# Tuning a minibinder against FabG, side chain by side chain

The target was FabG from Bacillales, the 3-oxoacyl-[acyl-carrier-protein] reductase of bacterial fatty acid synthesis. The sequence used may be only one domain of it.

Target sequence: MKRLTNKIAIVTGASRVNGIGTAICRELAREGADIFFTHWSKYDRMMNYFIEDDSDWSQHLMKEIRSLGVRCESMELDLSQPDAQGKLLDEVHEKLGSPSILVNNATHSRARQIT

The starting design was a 94-residue minibinder: MSDDELSEEEKKKLAKVLANFLAQAAGNGGKLTFKKGDEEITVDMSKVKEAFAFFFDGSLIFNFVYSPTTEVDISIDAETGEVLEAYLEEYDAD

Computed backbone of the complex, before any changes:
Amino acid sequence: MKRLTNKIAIVTGASRVNGIGTAICRELAREGADIFFTHWSKYDRMMNYFIEDDSDWSQHLMKEIRSLGVRCESMELDLSQPDAQGKLLDEVHEKLGSPSILVNNATHSRARQIT
Amino acid sequence: MSDDELSEEEKKKLAKVLANFLAQAAGNGGKLTFKKGDEEITVDMSKVKEAFAFFFDGSLIFNFVYSPTTEVDISIDAETGEVLEAYLEEYDAD
């Protein structure tokens, strides 16, 4: 049995193909965790000089994570909004259940246990 | 830490180390143990309010924060995986 079987991990800031957030999602899933990740493609479109097709990225990542044998869900979330954490936790509970792990990668990598 | 400042290999190392810490804690009642020589320090993840992870000068740096005045600081050589520093920090809140 994998060490994180039946644990649910939230990873914020998994917006880039080869980003740190994406790497964390993969490694937690390899350990057996169900993954809920956030992405923020609105910032990329506002910049315009970077033509990145990330409309499918979340679907590609979800397929990859699910192929490791775990559940995976995601949402577009602007973490700068005052109600963002509440919305995130509500969606995680609705889609996957009670999270155990939070990795905040939107500004810098950090993690904590959720009680 | 910026994705643009790290190589693909550095990102994978950081992610693997973090995932391993979280997985070890899950299998050990929420506790991580770090050894430096004959000394040993234990992080109780159930007491950790925040953890920070970043890459600096060839080292992976982890701060496990218990309170505004108490944290455990871990430094790991990114190439060898050796624990370079592991200690409890306590300081006044002034």
């Amino acid at each position: 049995m994998k060490r994180l079987t039946n644990k649910i991990a939230i990873v914020t800031g998994a917006s880039r193909v080869n980003g740190i957030g994406t790497a964390i999602c993969r490694e937690l899933a390899r350990e057996g965790a169900d993954i809920f990740f956030t992405h923020w493609s609105k910032y990329d479109r506002m910049m315009n000089y970077f033509i990145e097709d990330d409309s499918d990225w979340s679907q590609h990542l979800m397929k990859e994570i699910r192929s490791l044998g775990v559940r995976c869900e995601s949402m577009e979330l602007d973490l700068s909004q005052p109600d963002a954490q509440g919305k995130l936790l509500d969606e995680v509970h609705e889609k996957l259940g009670s999270p155990s792990i939070l990795v905040n990668n939107a500004t810098h990598s950090r993690a904590r246990q959720i009680t | 830490m910026s994705d643009d400042e790290l190589s693909e290999e550095e990102k994978k190392k950081l992610a693997k180390v973090l995932a391993n810490f979280l997985a070890q804690a899950a299998g050990n009642g929420g506790k991580l143990t770090f050894k430096k020589g004959d000394e040993e320090i234990t992080v109780d993840m159930s007491k950790v309010k925040e953890a920070f992870a970043f890459f600096f000068d060839g080292s992976l740096i982890f701060n496990f924060v218990y309170s505004p005045t108490t944290e455990v600081d871990i430094s790991i050589d990114a190439e060898t995986g050796e624990v370079l520093e592991a200690y409890l920090e306590e300081y006044d809140a002034d």

All structures and binding outcomes here were computed, and none was measured in the lab.

The starting design sat with its first helix against a helix of the target. The binder's Ala15, Leu18 and Ala19 covered a largely hydrophobic patch that included the target's Ala23, Ile24, Leu28 and Val103. Near the binder's N-terminus, Leu6, Lys11 and Leu14 gathered around target Ile20, and Asp4 formed a salt bridge with target Arg16. Farther along the helix, Asn20 hydrogen-bonded to target Arg3. On the binder's third strand, Glu50 and Phe52 both met target Arg110.

Below, residues belong to the binder unless labelled as the target's. Each design was made from the running best and compared with it.

## 1. Ala23→Lys + Ser46→Gln

Ala23, on the first helix, nestled against the target's Arg3, Leu4 and Glu31, while Ser46 lay in a loop with no lasting target contact. This binder was predicted to bind far more weakly than the starting design.

No reliable pose emerged. Lysine might seem a good partner for target Glu31, but it probably needed more room than the site offered and brought a positive charge near target Arg3. The loop mutation could also have contributed.

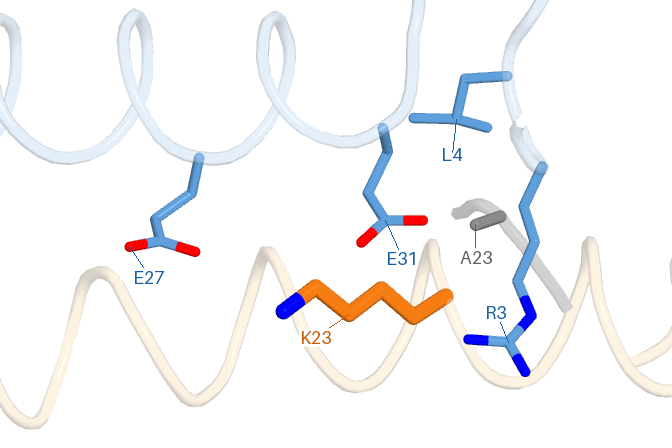
Ala23→Lys beside target Arg3, Leu4, Glu27 and Glu31, with the old side chain gray, the new one orange and target residues blue. In every panel, a dashed line is a polar contact in that particular model; the discussion ignores those that don't recur across predictions.

## 2. Thr33→Ile + Lys49→Thr

Thr33 on the first strand and Lys49 on the third had no consistent contact with the target. With both replaced, binding held steady, per the model.

The pose shifted, but neither new side chain engaged the target. Isoleucine and threonine both suit strands, which may explain why they were tolerated. The starting design remained the running best.

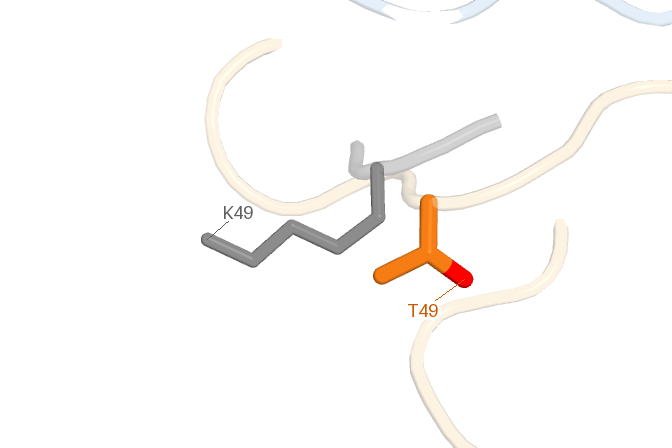
Lys49→Thr, with no target residue near enough to draw.

## 3. Lys49→Glu

This mutation reversed the charge of Lys49, which had no steady partner on the target. It left the design an equally good binder in the prediction.

Glu49 found no partner either, so charge seemed to matter little here. The mutation was not kept.

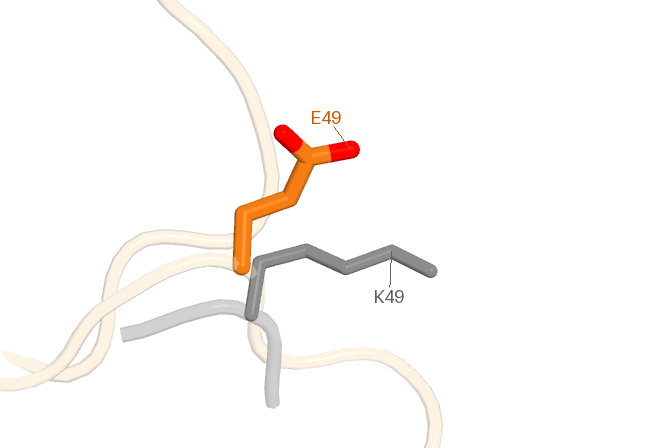
Lys49→Glu, with no target residue within drawing range.

## 4. Ala23→Val + Ser46→Glu

Ala23, tucked against target Arg3, Leu4 and Glu31, became a branched hydrophobic residue, and the non-contacting Ser46 became acidic. Computed binding was much weaker than for the running best.

Again the complex could not be placed with confidence. Valine is bulkier than alanine and less comfortable in a helix, so crowding was a plausible cause. Because Ser46 changed in both designs that altered Ala23, the two positions could not be separated.

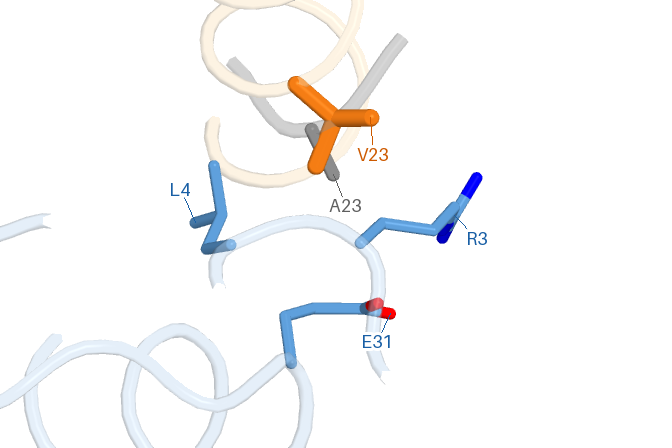
Ala23→Val with target Arg3, Leu4 and Glu31.

## 5. Ala51→Ile

Ala51 sat on the third strand between Glu50 and Phe52, with no stable target contact of its own. With isoleucine there, predicted binding rose sharply, and this design became the running best.

The pose shifted, and the backbone of Ile51 formed hydrogen bonds with the backbone of target Leu102 and Asn104, pairing a binder strand with a target strand. Elsewhere, Leu22 came to rest on target Leu4, Glu50 met target Leu102, and Asn63 hydrogen-bonded to target Arg110. Isoleucine branches at its beta carbon and favors an extended backbone, so it may have helped set the strand up for pairing.

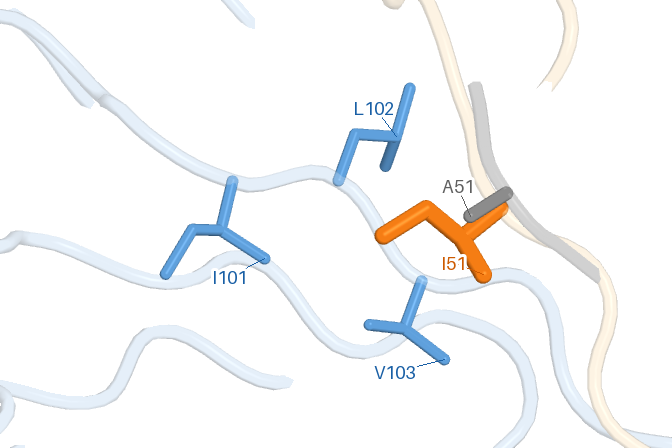
Ala51→Ile near target Ile101, Leu102 and Val103, with the old binder laid onto the new pose.

## 6. Asn20→Leu

Asn20, on the first helix, hydrogen-bonded to target Arg3. Swapping it for leucine made for a weaker binder in the model.

Leu20 only grazed that arginine, and Ala19 lost its contact with target Leu28. Leucine is similar in size to asparagine, but its side chain cannot accept a hydrogen bond, which probably accounted for the loss.

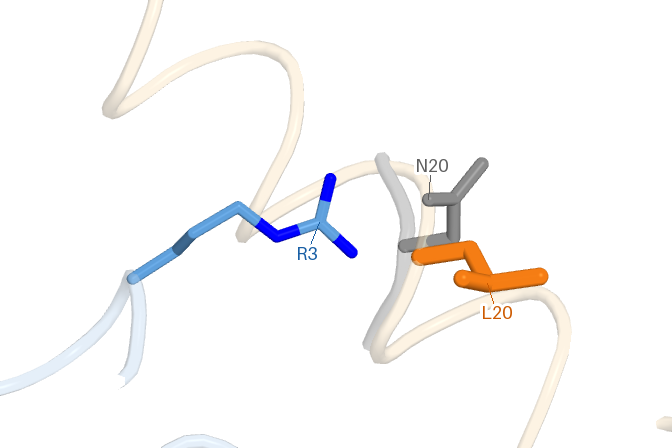
Asn20→Leu next to target Arg3.

## 7. Gln24→Glu + Thr33→Ile

Gln24 lightly brushed target Arg3, and Thr33 lay clear of the interface. This binder was expected to bind about as strongly as the running best.

Glu24 stayed at the fringe of the arginine, and Ile33 again found no partner. An acid near a base does not guarantee a salt bridge, since the two must also be placed to meet. Neither mutation was carried forward.

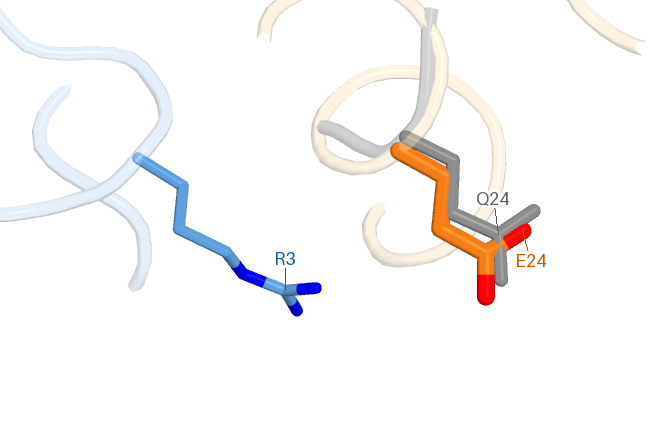
Gln24→Glu next to target Arg3.

## 8. Leu6→Asp + Leu18→Ala

Leu6, in the N-terminal loop, leaned on target Ile20, and Leu18, in the helix, lay against target Ile24 and Val103. Without these leucines, binding dropped steeply, per the model.

Asp6 lost touch with the target, and Ala18 scarcely reached target Ile24. The pose moved, adding backbone hydrogen bonds from Ile51 to target Ser100 and from Ala53 to target Leu102, but breaking the contacts of Lys11 with target Asn18, Leu22 with target Leu4, and Glu50 with target Leu102. The new bonds apparently could not make up for the lost hydrophobic packing, though each leucine's share was unknown.

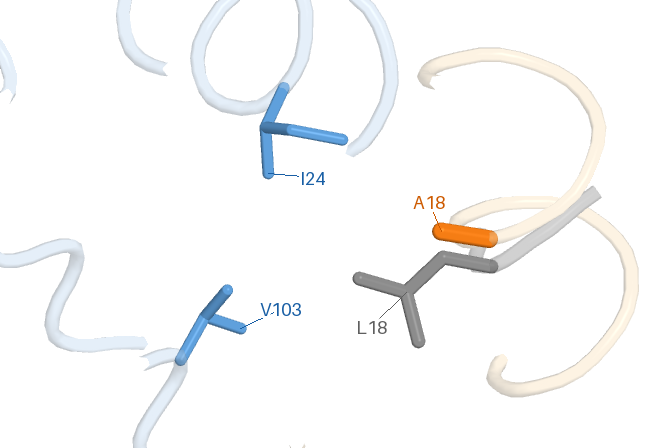
Leu18→Ala facing target Ile24 and Val103.

## 9. Leu6→Glu + Lys11→Leu

Leu6 touched target Ile20. Lys11 ran along target Asn18, Gly19 and Ile20 and hydrogen-bonded to the backbone of that asparagine. Replacing both left a weaker predicted binder.

Glu6 made no lasting contact. Leu11 still covered target Gly19 and Ile20, but the hydrogen bond was gone, and Glu8 also let go of target Asn18. Lysine likely suited this loop because it offers both a carbon chain for packing and a hydrogen-bond donor at its tip. Either mutation could have caused the decline.

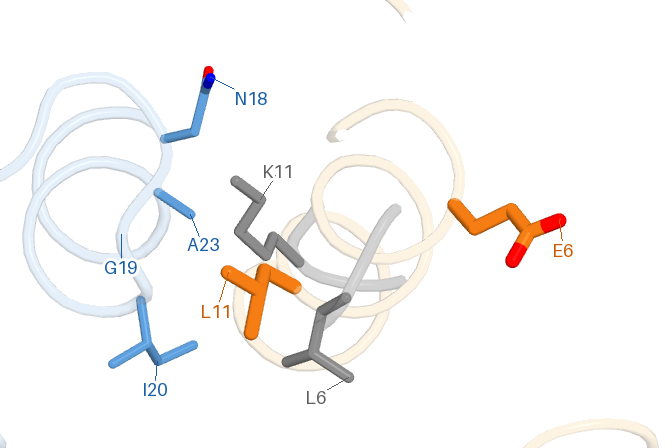
Lys11→Leu and Leu6→Glu around target Asn18, Gly19, Ile20 and Ala23.

## 10. Ala23→Glu + Tyr91→Glu

In the running best, Ala23 sat against target Arg3 and Leu4, while Tyr91, in the C-terminal loop, had no regular contact. This binder was modelled to bind far more weakly.

The prediction gave no trustworthy pose. Positive, hydrophobic and negative replacements for Ala23 had now all accompanied large losses. Each came with a second mutation, but their shared extra bulk made a shortage of space the simplest explanation.

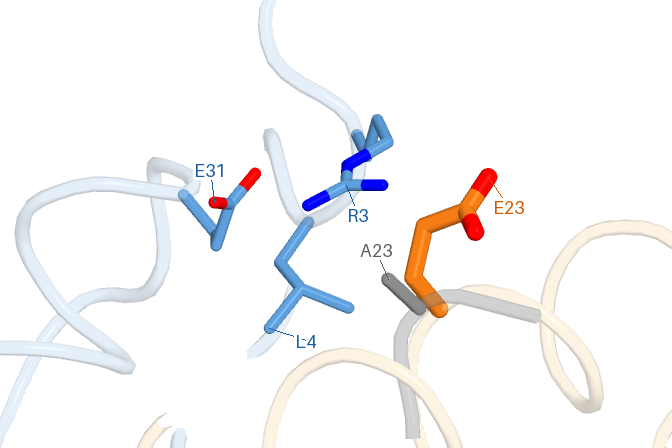
Ala23→Glu with target Arg3, Leu4 and Glu31.

## 11. Ala19→Glu + Ile51→Phe

Ala19 pressed against target Glu27 and Leu28, and Ile51 made the backbone bonds to target Leu102 and Asn104. With both mutated, predicted binding fell a long way.

There was no dependable pose to inspect. Glutamate at position 19 would plausibly crowd the two helices and repel target Glu27, while phenylalanine might disturb the strand pairing. This design alone could not tell those effects apart.

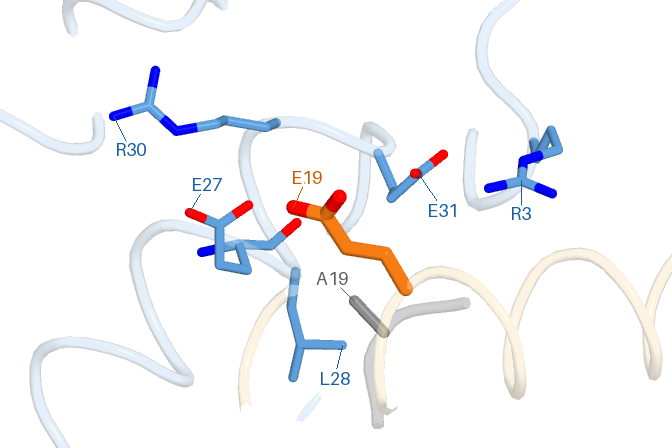
Ala19→Glu near target Arg3, Glu27, Leu28, Arg30 and Glu31, with the variant laid onto the earlier design's pose.

## 12. Lys11→Gln + Ile51→Ala

Lys11 held the backbone of target Asn18, and Ile51, here returned to its original alanine, paired with the target's strand. The combination left a much weaker binder, by the model's estimate.

Gln11 kept contact with target Gly19 and Ile20 but lost target Asn18. Ala51 disengaged, and the contacts that Leu22, Glu50 and Asn63 had gained in design 5 disappeared. That mirror image suggested the reversion drove much of the loss, although glutamine may have added to it.

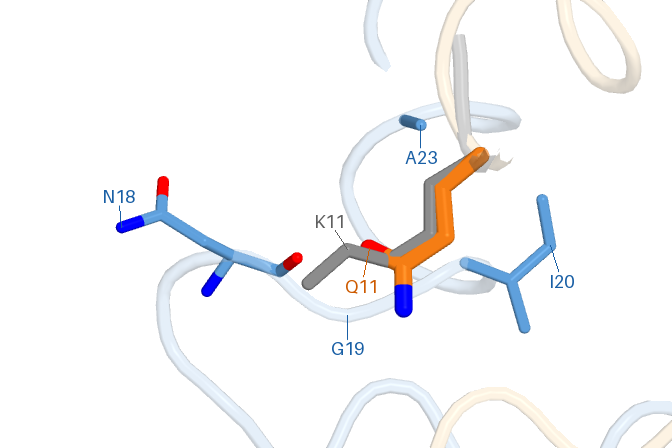
Lys11→Gln beside target Asn18, Gly19, Ile20 and Ala23.

## 13. Ile51→Phe

This time Ile51, with its backbone bonds to target Leu102 and Asn104, was the only residue changed. The binder was predicted to bind much more weakly than the running best.

Phe51 touched target Val103, but the backbone bonds vanished. Asp3 gained contact with target Gly19, while Leu22 left target Leu4 and Ile101, and Lys11 stopped packing against target Asn18. Hydrophobicity was evidently not enough, and the ring may have held the strands apart. This mutation alone could also have explained a large loss in design 11.

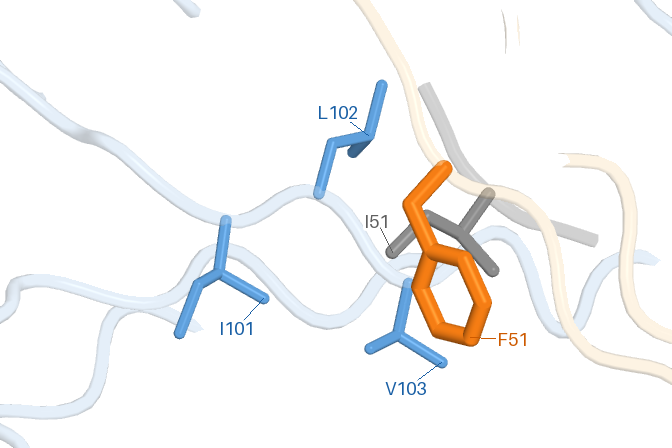
Ile51→Phe near target Ile101, Leu102 and Val103.

## 14. Phe52→Leu + Phe54→Tyr

On the third strand, Phe52 rested on target Asn104 and Phe54 on target Arg110. When both were changed, computed binding dropped.

Leu52 only skimmed target Asn104 and Arg110, Tyr54 had no steady contact, and Asn63 lost its hydrogen bond to the arginine. Aromatic rings lie well against flat amide and guanidinium groups, so losing the ring at position 52 may have hurt. Tyrosine kept a ring at position 54, and the contacts did not show why it disengaged.

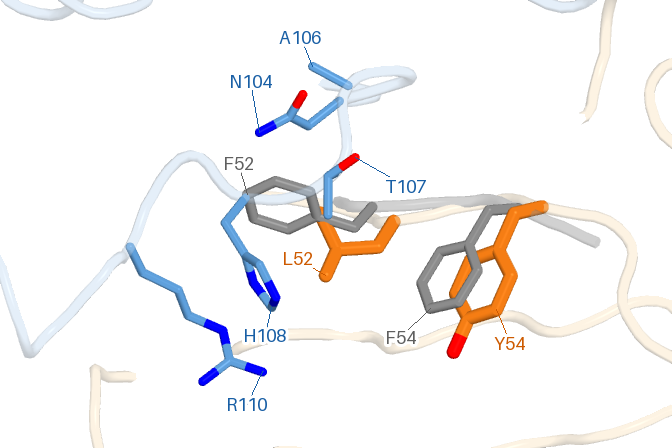
Phe52→Leu and Phe54→Tyr near target Asn104, Ala106, Thr107, His108 and Arg110.

## 15. Ala23→Gly + Gly27→Glu

Ala23 fitted against target Arg3 and Leu4, while Gly27, a helical turn later, had no consistent contact. This pair made a stronger binder in the prediction, and both mutations joined Ile51 in the new running best.

Gly23 touched the target only lightly, and the binder's new Glu27 lay against target Arg3. The gain came despite Ala19 losing target Leu28 and Asn63 losing its bond to target Arg110. Glycine may have eased a tight spot, and glutamate may have benefited from the arginine's opposite charge, though no salt bridge was seen. Neither mutation was tested alone.

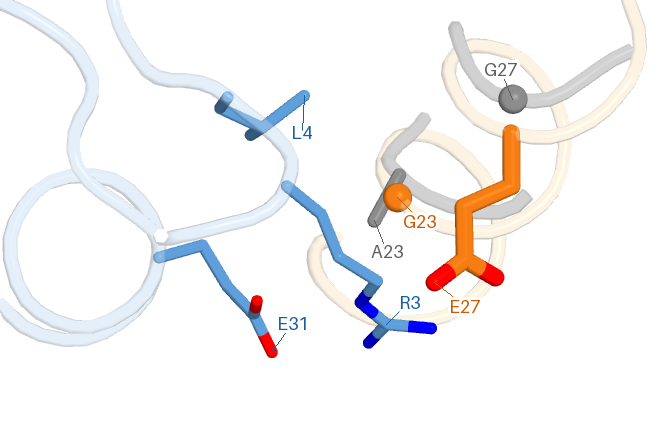
Ala23→Gly and Gly27→Glu with target Arg3, Leu4 and Glu31.

## 16. Lys12→Arg

Lys12, on the first helix, made only glancing contact with target Ala23 and Glu27. With arginine in its place, the design was expected to bind as strongly as the running best.

Arg12 just brushed target Ala23 and formed no salt bridge with target Glu27. The position seemed too peripheral for this conservative swap to matter, and lysine stayed.

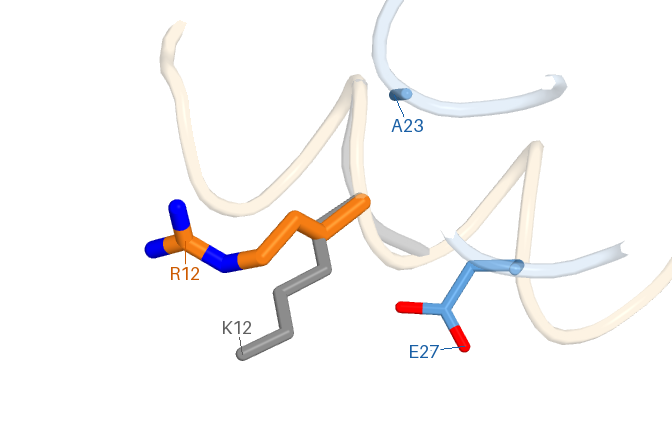
Lys12→Arg near target Ala23 and Glu27.

## 17. Glu8→Asp + Phe52→His

Glu8 lay against target Asn18, and Phe52 against target Asn104 and Arg110. After both mutations, modelled binding stayed about level.

The shorter Asp8 hardly reached target Asn18. His52 moved onto target His108, as did Phe54, and Ile51 added a contact with target Val103. Histidine's flat ring may have stood in for phenylalanine's, although a gain and a loss could also have cancelled. The running best was unchanged.

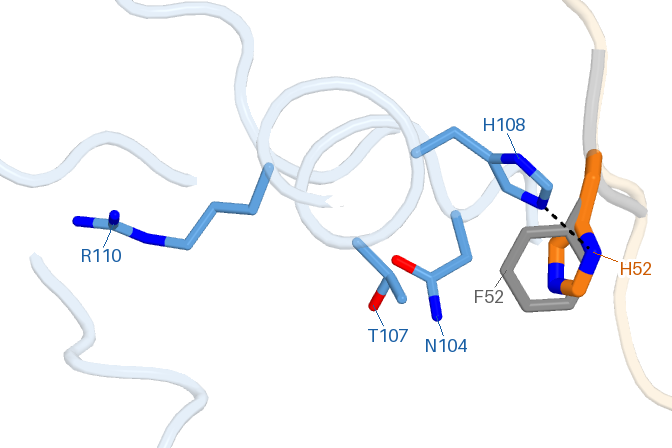
Phe52→His among target Asn104, Thr107, His108 and Arg110.

## 18. Ile51→Met + Phe52→Val

Ile51 paired with target Leu102 and Asn104, and its neighbor Phe52 covered target Asn104 and Arg110. Changing them together left a far weaker predicted binder.

The pose shifted. Met51 kept the backbone hydrogen bonds, but Val52 barely met target Asn104 and no longer reached target Arg110. Strand pairing alone was therefore not sufficient. The missing ring, the more flexible methionine, or both may have been responsible.

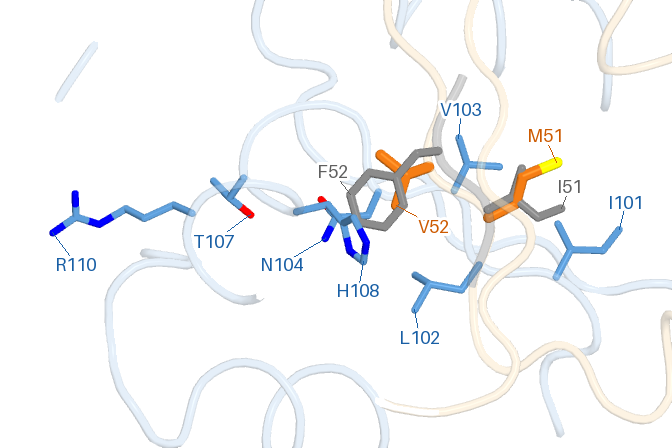
Ile51→Met and Phe52→Val along target Ile101 to Asn104, with Thr107, His108 and Arg110.

## The best design

Design 15 was the best overall, carrying Ala51→Ile + Ala23→Gly + Gly27→Glu. Its interface was modelled with confidence, and it was predicted to bind far more strongly than the starting design.

Final sequence: MSDDELSEEEKKKLAKVLANFLGQAAENGGKLTFKKGDEEITVDMSKVKEIFAFFFDGSLIFNFVYSPTTEVDISIDAETGEVLEAYLEEYDAD

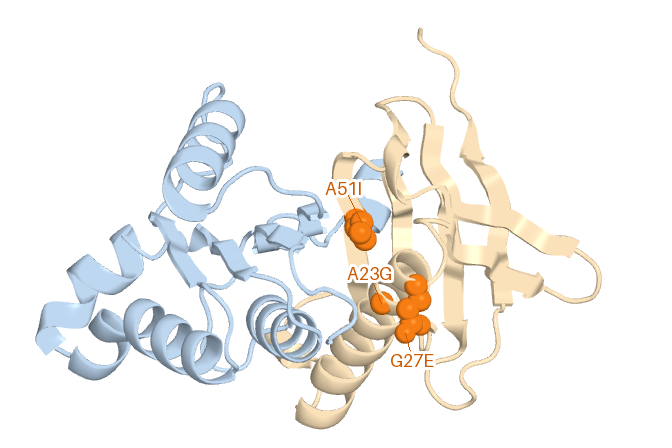
The final complex, with the target pale blue, the binder pale orange and side chains that differ from the start shown as orange spheres.

## What this target wants from a binder

The predictions favor a helix laid across the target's hydrophobic patch, together with a strand paired to target Leu102 and Asn104. On that strand, isoleucine at position 51 had the clearest support, beating both alanine and phenylalanine in single mutations. Position 52 appeared to prefer a flat ring, either phenylalanine or histidine. In the final model, Glu50 also hydrogen-bonded to target Asn104, and Glu71 formed a salt bridge with target Arg110.

In and just before the helix, the models favor leucines at positions 6 and 18, facing target Ile20, Ile24 and Val103, and a lysine at 11 that reaches the backbone of target Asn18. Leu14 and Leu22 completed the hydrophobic face but were never varied. Positions 19 and 23 seemed to need small residues. Near target Arg3, the favored arrangement was a hydrogen-bonding asparagine at 20, with glycine at 23 and glutamate at 27.

The predictions argue against bulk at position 23, acids in place of Leu6 or Ala19, a trimmed Leu18, phenylalanine at 51 and aliphatic residues at 52. Most of those cautions rest on paired mutations, so they are tentative. The changes tried at positions 12, 24, 33 and 49, at or beyond the edge of the interface, made little predicted difference.